The surface this nanobody covers is mostly helical, takes in a short connecting loop, and mixes methionines and other nonpolar side chains with polar ones. It belongs to a phage tail assembly chaperone from Ligilactobacillus acidipiscis, possibly a single domain of that protein.

Target: MKIKVEQFKKTPFEVKASNKNVTAAYELQLNFAKVSQKMEQEDIDPMDIMQLNLDTTNHVIQFVCDILKLNDKQKDILEDMETQETTELATRISMRLMGMSEAEIASANEDKNGEEESPKK

Starting nanobody: QVKLEESGGGSVQTGGSLRLTCAASGRTISGFIMGWFRQAPGKEREFVSGIRKSGSTTGYADSVKGRFTISRDNAKNTVDLQMNSLKPEDTAIYYCAAVGVEKRGGRLIYLNYWGQGTQVTVSS

Predicted starting complex, target first:
Amino acid sequence: MKIKVEQFKKTPFEVKASNKNVTAAYELQLNFAKVSQKMEQEDIDPMDIMQLNLDTTNHVIQFVCDILKLNDKQKDILEDMETQETTELATRISMRLMGMSEAEIASANEDKNGEEESPKK
Amino acid sequence: QVKLEESGGGSVQTGGSLRLTCAASGRTISGFIMGWFRQAPGKEREFVSGIRKSGSTTGYADSVKGRFTISRDNAKNTVDLQMNSLKPEDTAIYYCAAVGVEKRGGRLIYLNYWGQGTQVTVSS
């Protein structure tokens, strides 16, 4: 599949929907679910959640590097990106690997932000 | 898009106090778990304190328990860290962090934000 990431280059990345890449995408989503579950448990020490957040910040970077096979210049760009930008990129890549189209992803993301910026459903 | 900005850092002698503030802009922090991390030169970033959405549950690293107090004001969109009885080993860059998770199109969207950090220096 082709994934366009203009922060790194003008041409799309060619990404295989291999078993390895699809598994990595599902593992990323499972980690998000783990944090979500702990956030819903009112008695869980926020230390556990915040430590998972630090681990997830690092995991997201590694996921993007591995899936897109970034070169050293692109890794430097990634390291300078804001953490939420990197997380949004990893999430988009994971959704594509799990079978969503770019249009479906853009619509879902903008619907959530639309209460504050540009709603679309 | 949330922007986190820390303030209140500076230099203080051992036994002194500082109050750090994390000011958020872009959206309310009421839906986020907030926390403070710190990083000393040559060391890994470590957890300091965290606070759940309502402010009812807080957590502290063992090294700061009894000396530091985290609080949040969702109306002001801020999180504070009151640091008392400061020690040289508290010297670090302090980072504010926010964590949220939202569901969109049957998938989870992870929301994580980090501030740029504020320097705290404790001299003997």

Every structure and every effect on binding here is computed, and none is measured. Residues are numbered sequentially along each chain, not by an antibody scheme. Each round makes swaps in the incumbent, the best binder so far.

Round 1. What do G50D, S56Y and G59K do in CDR2? Both glycines graze the target's P46, G59 also grazes D45, and S56 has no steady partner.

Prediction: The variant is far less likely to bind, by the model, and has no reliable placement on the target. Larger side chains may not fit beside this loop, but no single swap can be blamed.

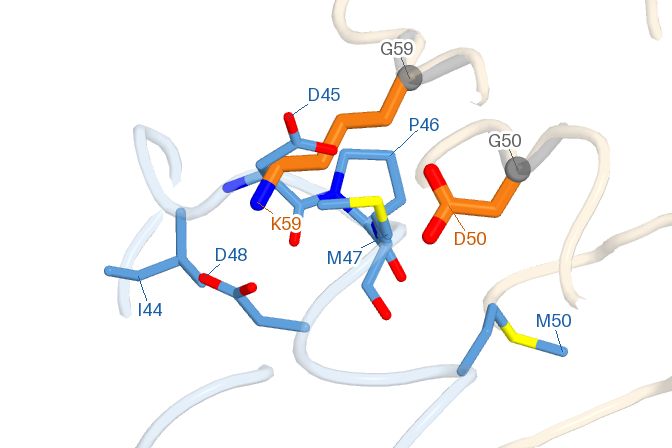
G59K and G50D, laid onto the earlier design's pose near target I44 to D48 and M50, with old side chains gray, new ones orange and target residues blue. Here and below, any dashes link polar atoms that lie close in one sampled model; the description keeps to bonds found in a majority of the models.

Round 2. How does the binder respond to I33V and R107F? In CDR1, I33 rests against target M39, I49 and M50. In CDR3, R107 lies on target M95 and M100.

Prediction: The modelled interaction gets stronger, and both swaps enter the incumbent. Each keeps its partners, and binder R52 gains target I49. An aromatic ring plausibly suits a methionine patch better than a charged group does, though the smaller valine may also contribute.

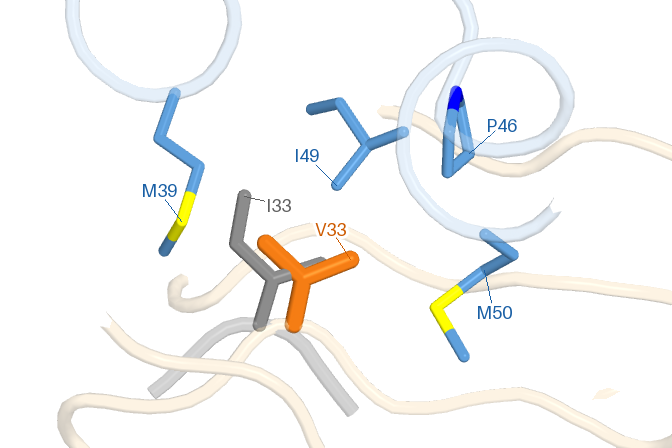
I33V with target M39, P46, I49 and M50.

Round 3. What follows from V99Q, K103Q and F107M in CDR3? V99 sits on target M50 and N53, K103 has no lasting contact, and F107 covers target M95 and M100.

Prediction: The calculation strongly disfavors the set. Q99 adds target M39 and I49, Q103 stays free, and M107 trades M100 for Q29 and M98. Placing a polar amide among nonpolar side chains may be costly, as may giving up the ring.

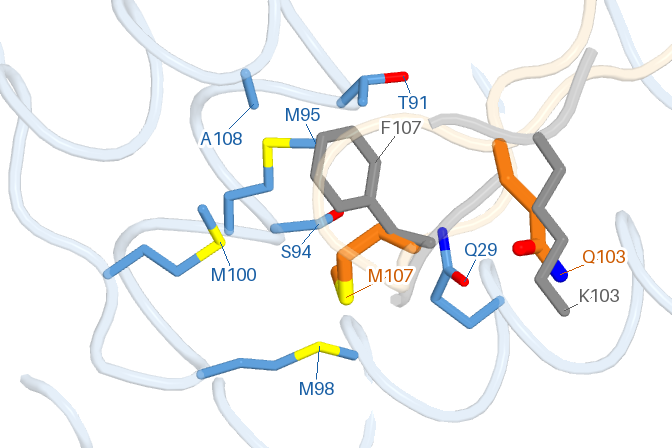
F107M and K103Q with target Q29, T91, M95, M98 and M100.

Round 4. What about V33T with L108P? V33 touches target M39, I49 and M50. L108, in CDR3, lies against target F32 and A33, and its backbone hydrogen-bonds to Q29.

Prediction: The predicted effect is negative. T33 exchanges target M39 for P46, while P108 loses the leucine's contacts and merely brushes S36. Proline is the likelier cause, since it restricts the loop and has no backbone NH to donate.

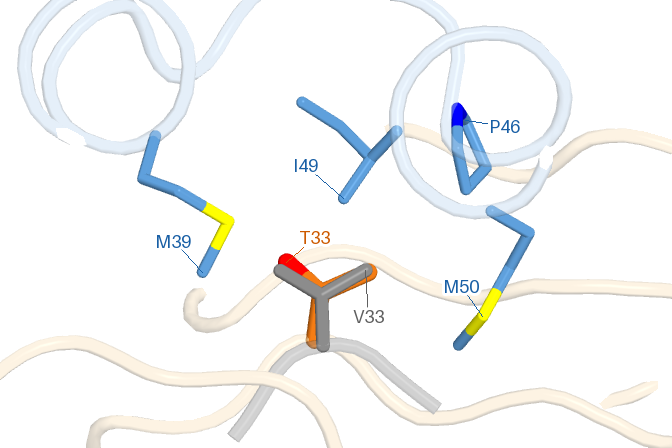
V33T with target M39, P46, I49 and M50.

Round 5. How do A98P, Y110W and N112I fare in CDR3? A98 grazes target N53. Y110 nestles among target F32, V35, N53, T56 and T87 and hydrogen-bonds to N53. N112 hydrogen-bonds to target T57 and T87, and both Y110 and N112 bond to Q84 through their backbones.

Prediction: The modelled interaction gets much weaker. P98 has no steady contact, W110 keeps most of its neighbors, and I112 touches only target T83. The hydrogen bonds at 110 and 112 vanish, which probably matters, as isoleucine cannot replace asparagine's polar grip.

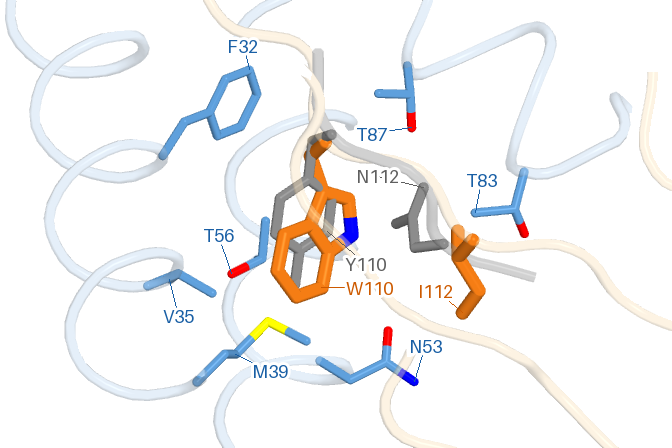
Y110W and N112I with target F32, V35, N53, T56, T83 and T87.

Round 6. What happens with T57W and Y113Q? The binder's T57, in CDR2, skims target E42, I44 and P46, while Y113, in CDR3, leans on target Q84.

Prediction: The pair is predicted to destabilize the complex greatly. W57 settles on target P46, Q113 retains only glancing contacts, and binder Y110 and N112 lose their backbone bonds to Q84. The tyrosine may help seat the end of CDR3, or tryptophan may crowd the target's loop.

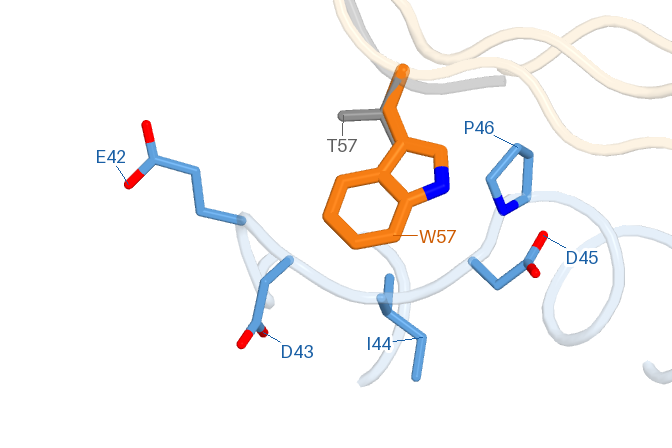
T57W beside target E42 to P46.

Round 7. What if V33T and L108P are combined with V99G? V33 and V99 share target M50, V99 also meets N53, and L108 holds Q29, F32 and A33.

Prediction: The predicted effect is strongly negative. T33 touches target P46 and I49, P108 keeps only F32, and G99 scarcely reaches anything. Binder F37 and W114 also leave target L54. Removing the valine probably leaves a gap in the central packing.

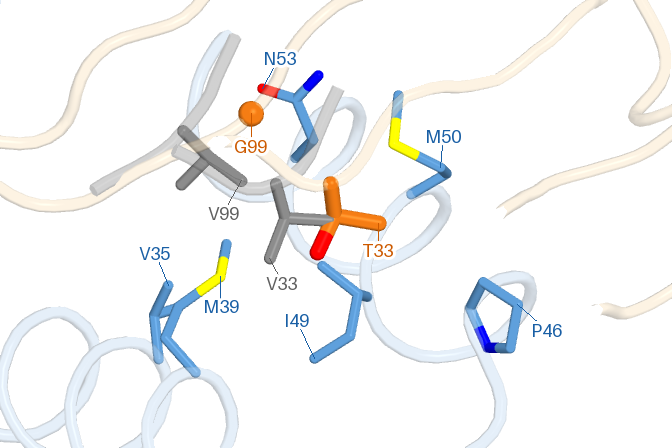
V33T and V99G with target V35, M39, P46, I49, M50 and N53.

Round 8. What comes of G35L and V99Y? G35, in CDR1, just reaches target M50, and V99 rests on M50 and N53.

Prediction: By the model, binding becomes far less likely. L35 meets target I49, and Y99 meets M39 and hydrogen-bonds to N53, but the binder shifts and its V33 loses I49 and M50. The added bulk seems to displace the packing already there.

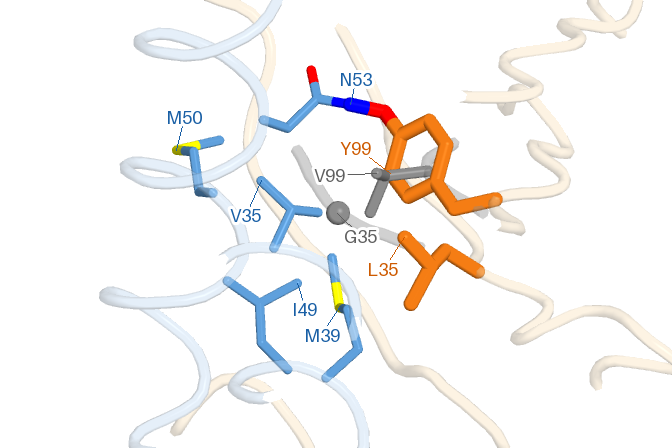
V99Y and G35L with target V35, M39, I49, M50 and N53.

Round 9. How do V33I and A98I play out? V33 contacts target M39, I49 and M50, while A98 lightly touches N53.

Prediction: The calculation disfavors them heavily. I33 loses target M50, and I98 makes no steady contact. Isoleucine at 33 did reach M50 in the starting design, so a bulky residue at 98 may be disturbing the base of CDR3.

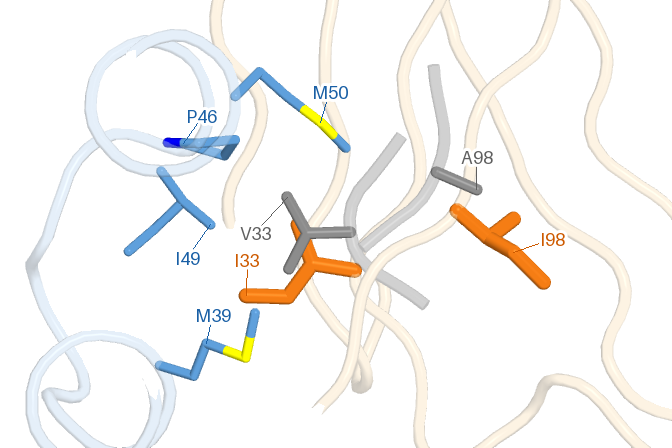
V33I and A98I with target M39, P46, I49 and M50.

Round 10. What does K53R do alone? This CDR2 lysine only grazes target M39.

Prediction: The modelled interaction is essentially unchanged, and the incumbent stays. R53 lies against target M39 and hydrogen-bonds to its backbone. Such an exposed bond may offer little over one to water.

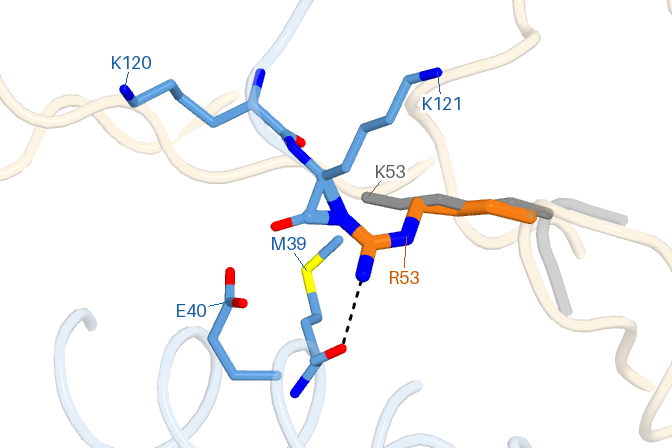
K53R with target M39, E40, K120 and K121.

Round 11. What results from G50Y, Y110V and N112T? G50 skims target P46, Y110 fills the site around target F32, V35 and T56, and N112 bonds to target T57, T87 and Q84.

Prediction: The complex is predicted to be much less stable. Y50 presses on target P46, V110 keeps only F32 and V35, and T112 bonds to N53 and Q84. The binder shifts, possibly because tyrosine needs more room than position 50 offers, or because the shorter CDR3 residues anchor poorly.

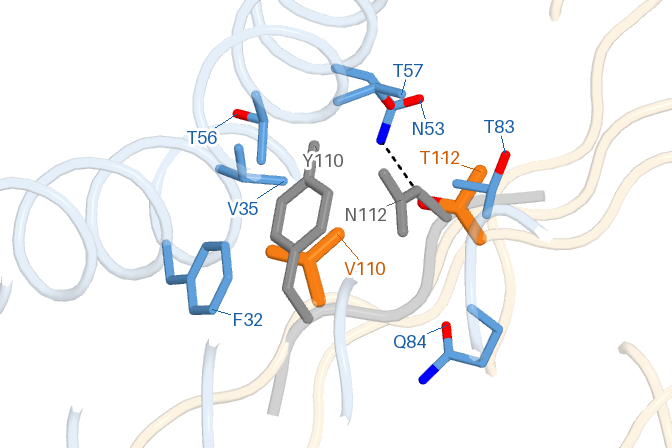
Y110V and N112T with target F32, V35, N53, T56, T57, T83 and Q84.

Round 12. What is the effect of R52N? This CDR2 arginine hydrogen-bonds to the target backbone at M39, Q41, E42 and I44, and lies against E42, P46 and I49.

Prediction: The calculation favors it, and N52 joins the incumbent. The asparagine bonds to both the backbone and side chain of target E42. Binder S54 also bonds to E42, and K53 packs against target M39 and forms a salt bridge with E40. A shorter side chain apparently lets its neighbors engage the acidic loop.

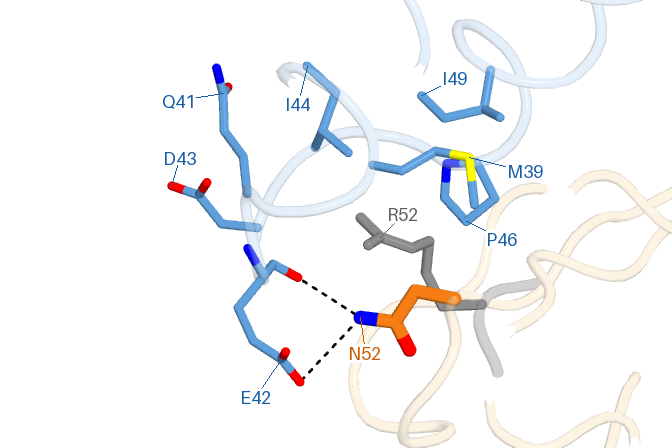
R52N with target M39, Q41 to I44, P46 and I49.

Round 13. Where do N52H, R104G and L111V lead? N52 holds target E42. In CDR3, R104 lies against the like-charged target K112, and L111 brushes target Q84.

Prediction: The modelled interaction weakens. H52 bonds to the target backbone at M39 and Q41 instead of to E42, and binder K53 loses its packing on M39. G104 and V111 make only faint contact. Disrupting the CDR2 arrangement may be responsible, although the swaps are not separated.

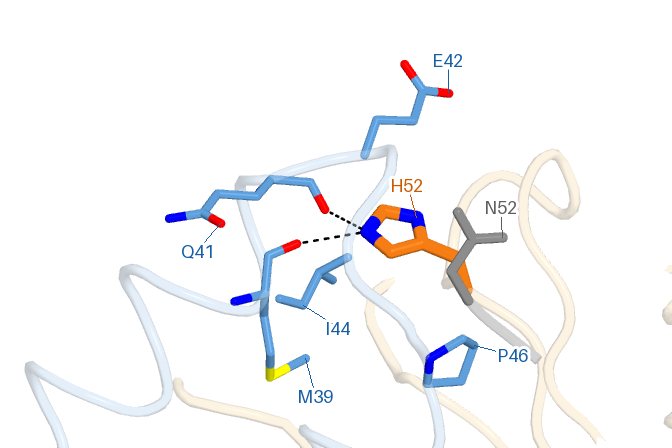
N52H with target M39, Q41, E42, I44 and P46.

Round 14. How are V101Q and R104M received in CDR3? V101 sits on target V35 and S36, and R104 on target K112.

Prediction: They are strongly disfavored by the calculation. Q101 leaves target V35 and hydrogen-bonds to S36 and E40, while M104 rests on A108 and N109. With bonds gained and a charge repulsion removed, the contacts do not readily explain the drop.

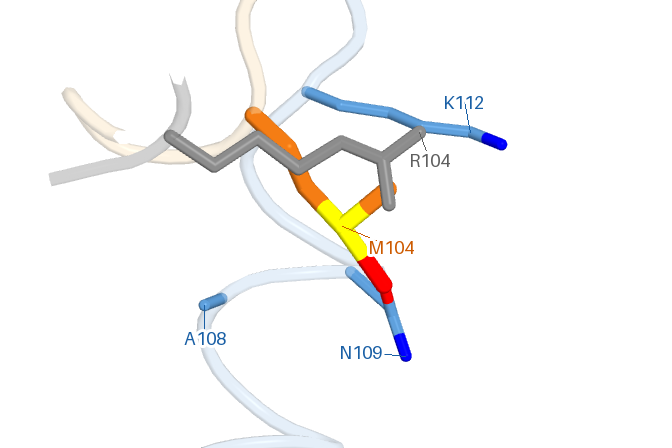
R104M with target A108, N109 and K112.

Round 15. What does K53R do alongside Y110L? K53 now touches target M39 and pairs with E40. Y110 contacts target F32, V35, N53, T56 and T87, with a hydrogen bond to N53.

Prediction: The predicted effect is about neutral, so neither swap is kept. R53 adds a bond to the backbone of target M39. L110 retains target F32, V35 and T56 and bonds to Q84 through its backbone. Nonpolar filling seems enough here, even without tyrosine's hydroxyl.

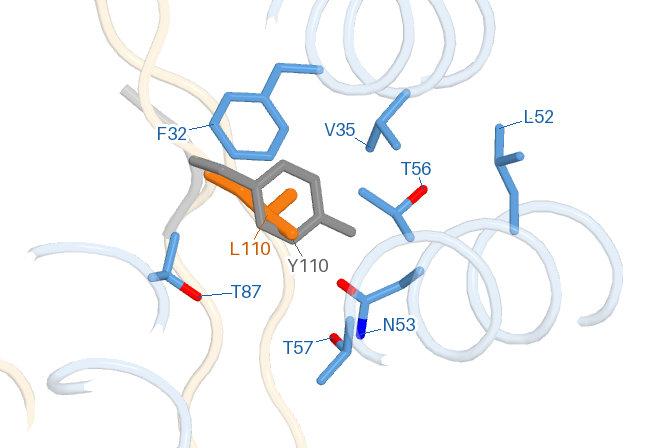
Y110L with target F32, V35, L52, N53, T56, T57 and T87.

Round 16. What about K53R by itself, now that N52 is its neighbor? The lysine's partners are still target M39 and E40.

Prediction: The model finds binding about as likely as before, and lysine stays. R53 bonds to the backbone of target M39 but lacks the E40 salt bridge, so one polar contact may simply offset another.

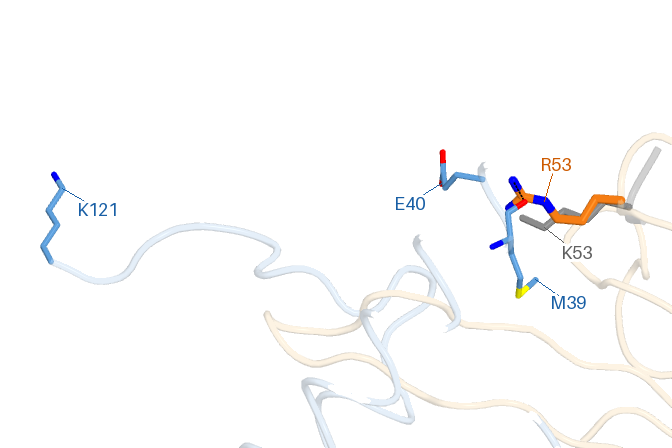
K53R with target M39, E40 and K121.

Round 17. What do V33T, K103R and Y110L do together? V33 now touches target M39, P46 and I49, K103 has no steady partner, and Y110 occupies its site by target F32, V35 and N53.

Prediction: The set is predicted to stabilize the complex and becomes the incumbent. T33 keeps target P46 and I49, R103 grazes K112, and L110 packs as in round 15. Binder R104 gains a salt bridge with target E88, and F107 adds T91. CDR3 may be better seated, but no swap can take sole credit. Threonine's presence here also points toward L108P as the liability in round 4.

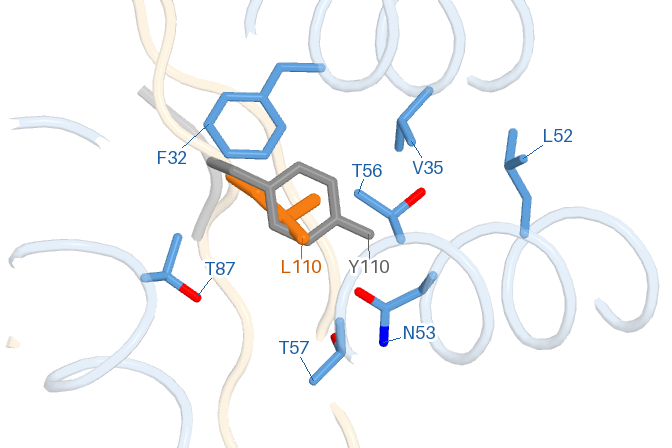
Y110L among target F32, V35, N53, T56 and T87.

This incumbent is the best design overall. It differs from the start by I33T, R52N, K103R, R107F and Y110L, and its modelled interaction is far stronger, with a confidently predicted interface.

Final nanobody: QVKLEESGGGSVQTGGSLRLTCAASGRTISGFTMGWFRQAPGKEREFVSGINKSGSTTGYADSVKGRFTISRDNAKNTVDLQMNSLKPEDTAIYYCAAVGVERRGGFLILLNYWGQGTQVTVSS

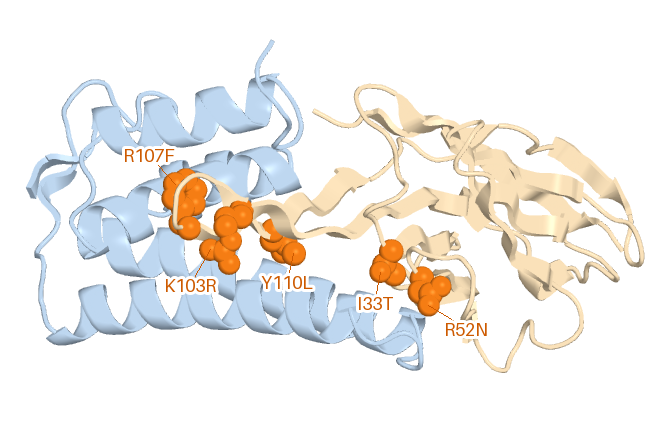
The whole final complex, with the target pale blue, the binder pale orange and the side chains that differ from the start as orange spheres.

Against this target, the predictions favor close nonpolar packing at the center. The binder's framework residues F37, F47 and W114, never swapped, cover target M47, M50 and L54. Beside them, compact branched residues suit binder positions 33 and 99: threonine or valine at 33, valine at 99.

Along CDR3, the favored designs have valine at 101 by target V35, phenylalanine at 107 on the M95 and M100 patch, leucine at 108 on F32 and A33, and leucine or tyrosine at 110. They also keep R104, which ends up paired with target E88, and N112 and Y113 near target T57 and Q84. At the target's acidic E40 and E42, the predictions favor asparagine at binder 52, small hydroxyl-bearing neighbors, and lysine or arginine at 53.

They disfavor designs that enlarge binder G35, G50 or A98, put proline at 108, replace V99 with glycine or something larger, or remove N112. These warnings all come from combined swaps, so they are less certain than the result for R52N alone.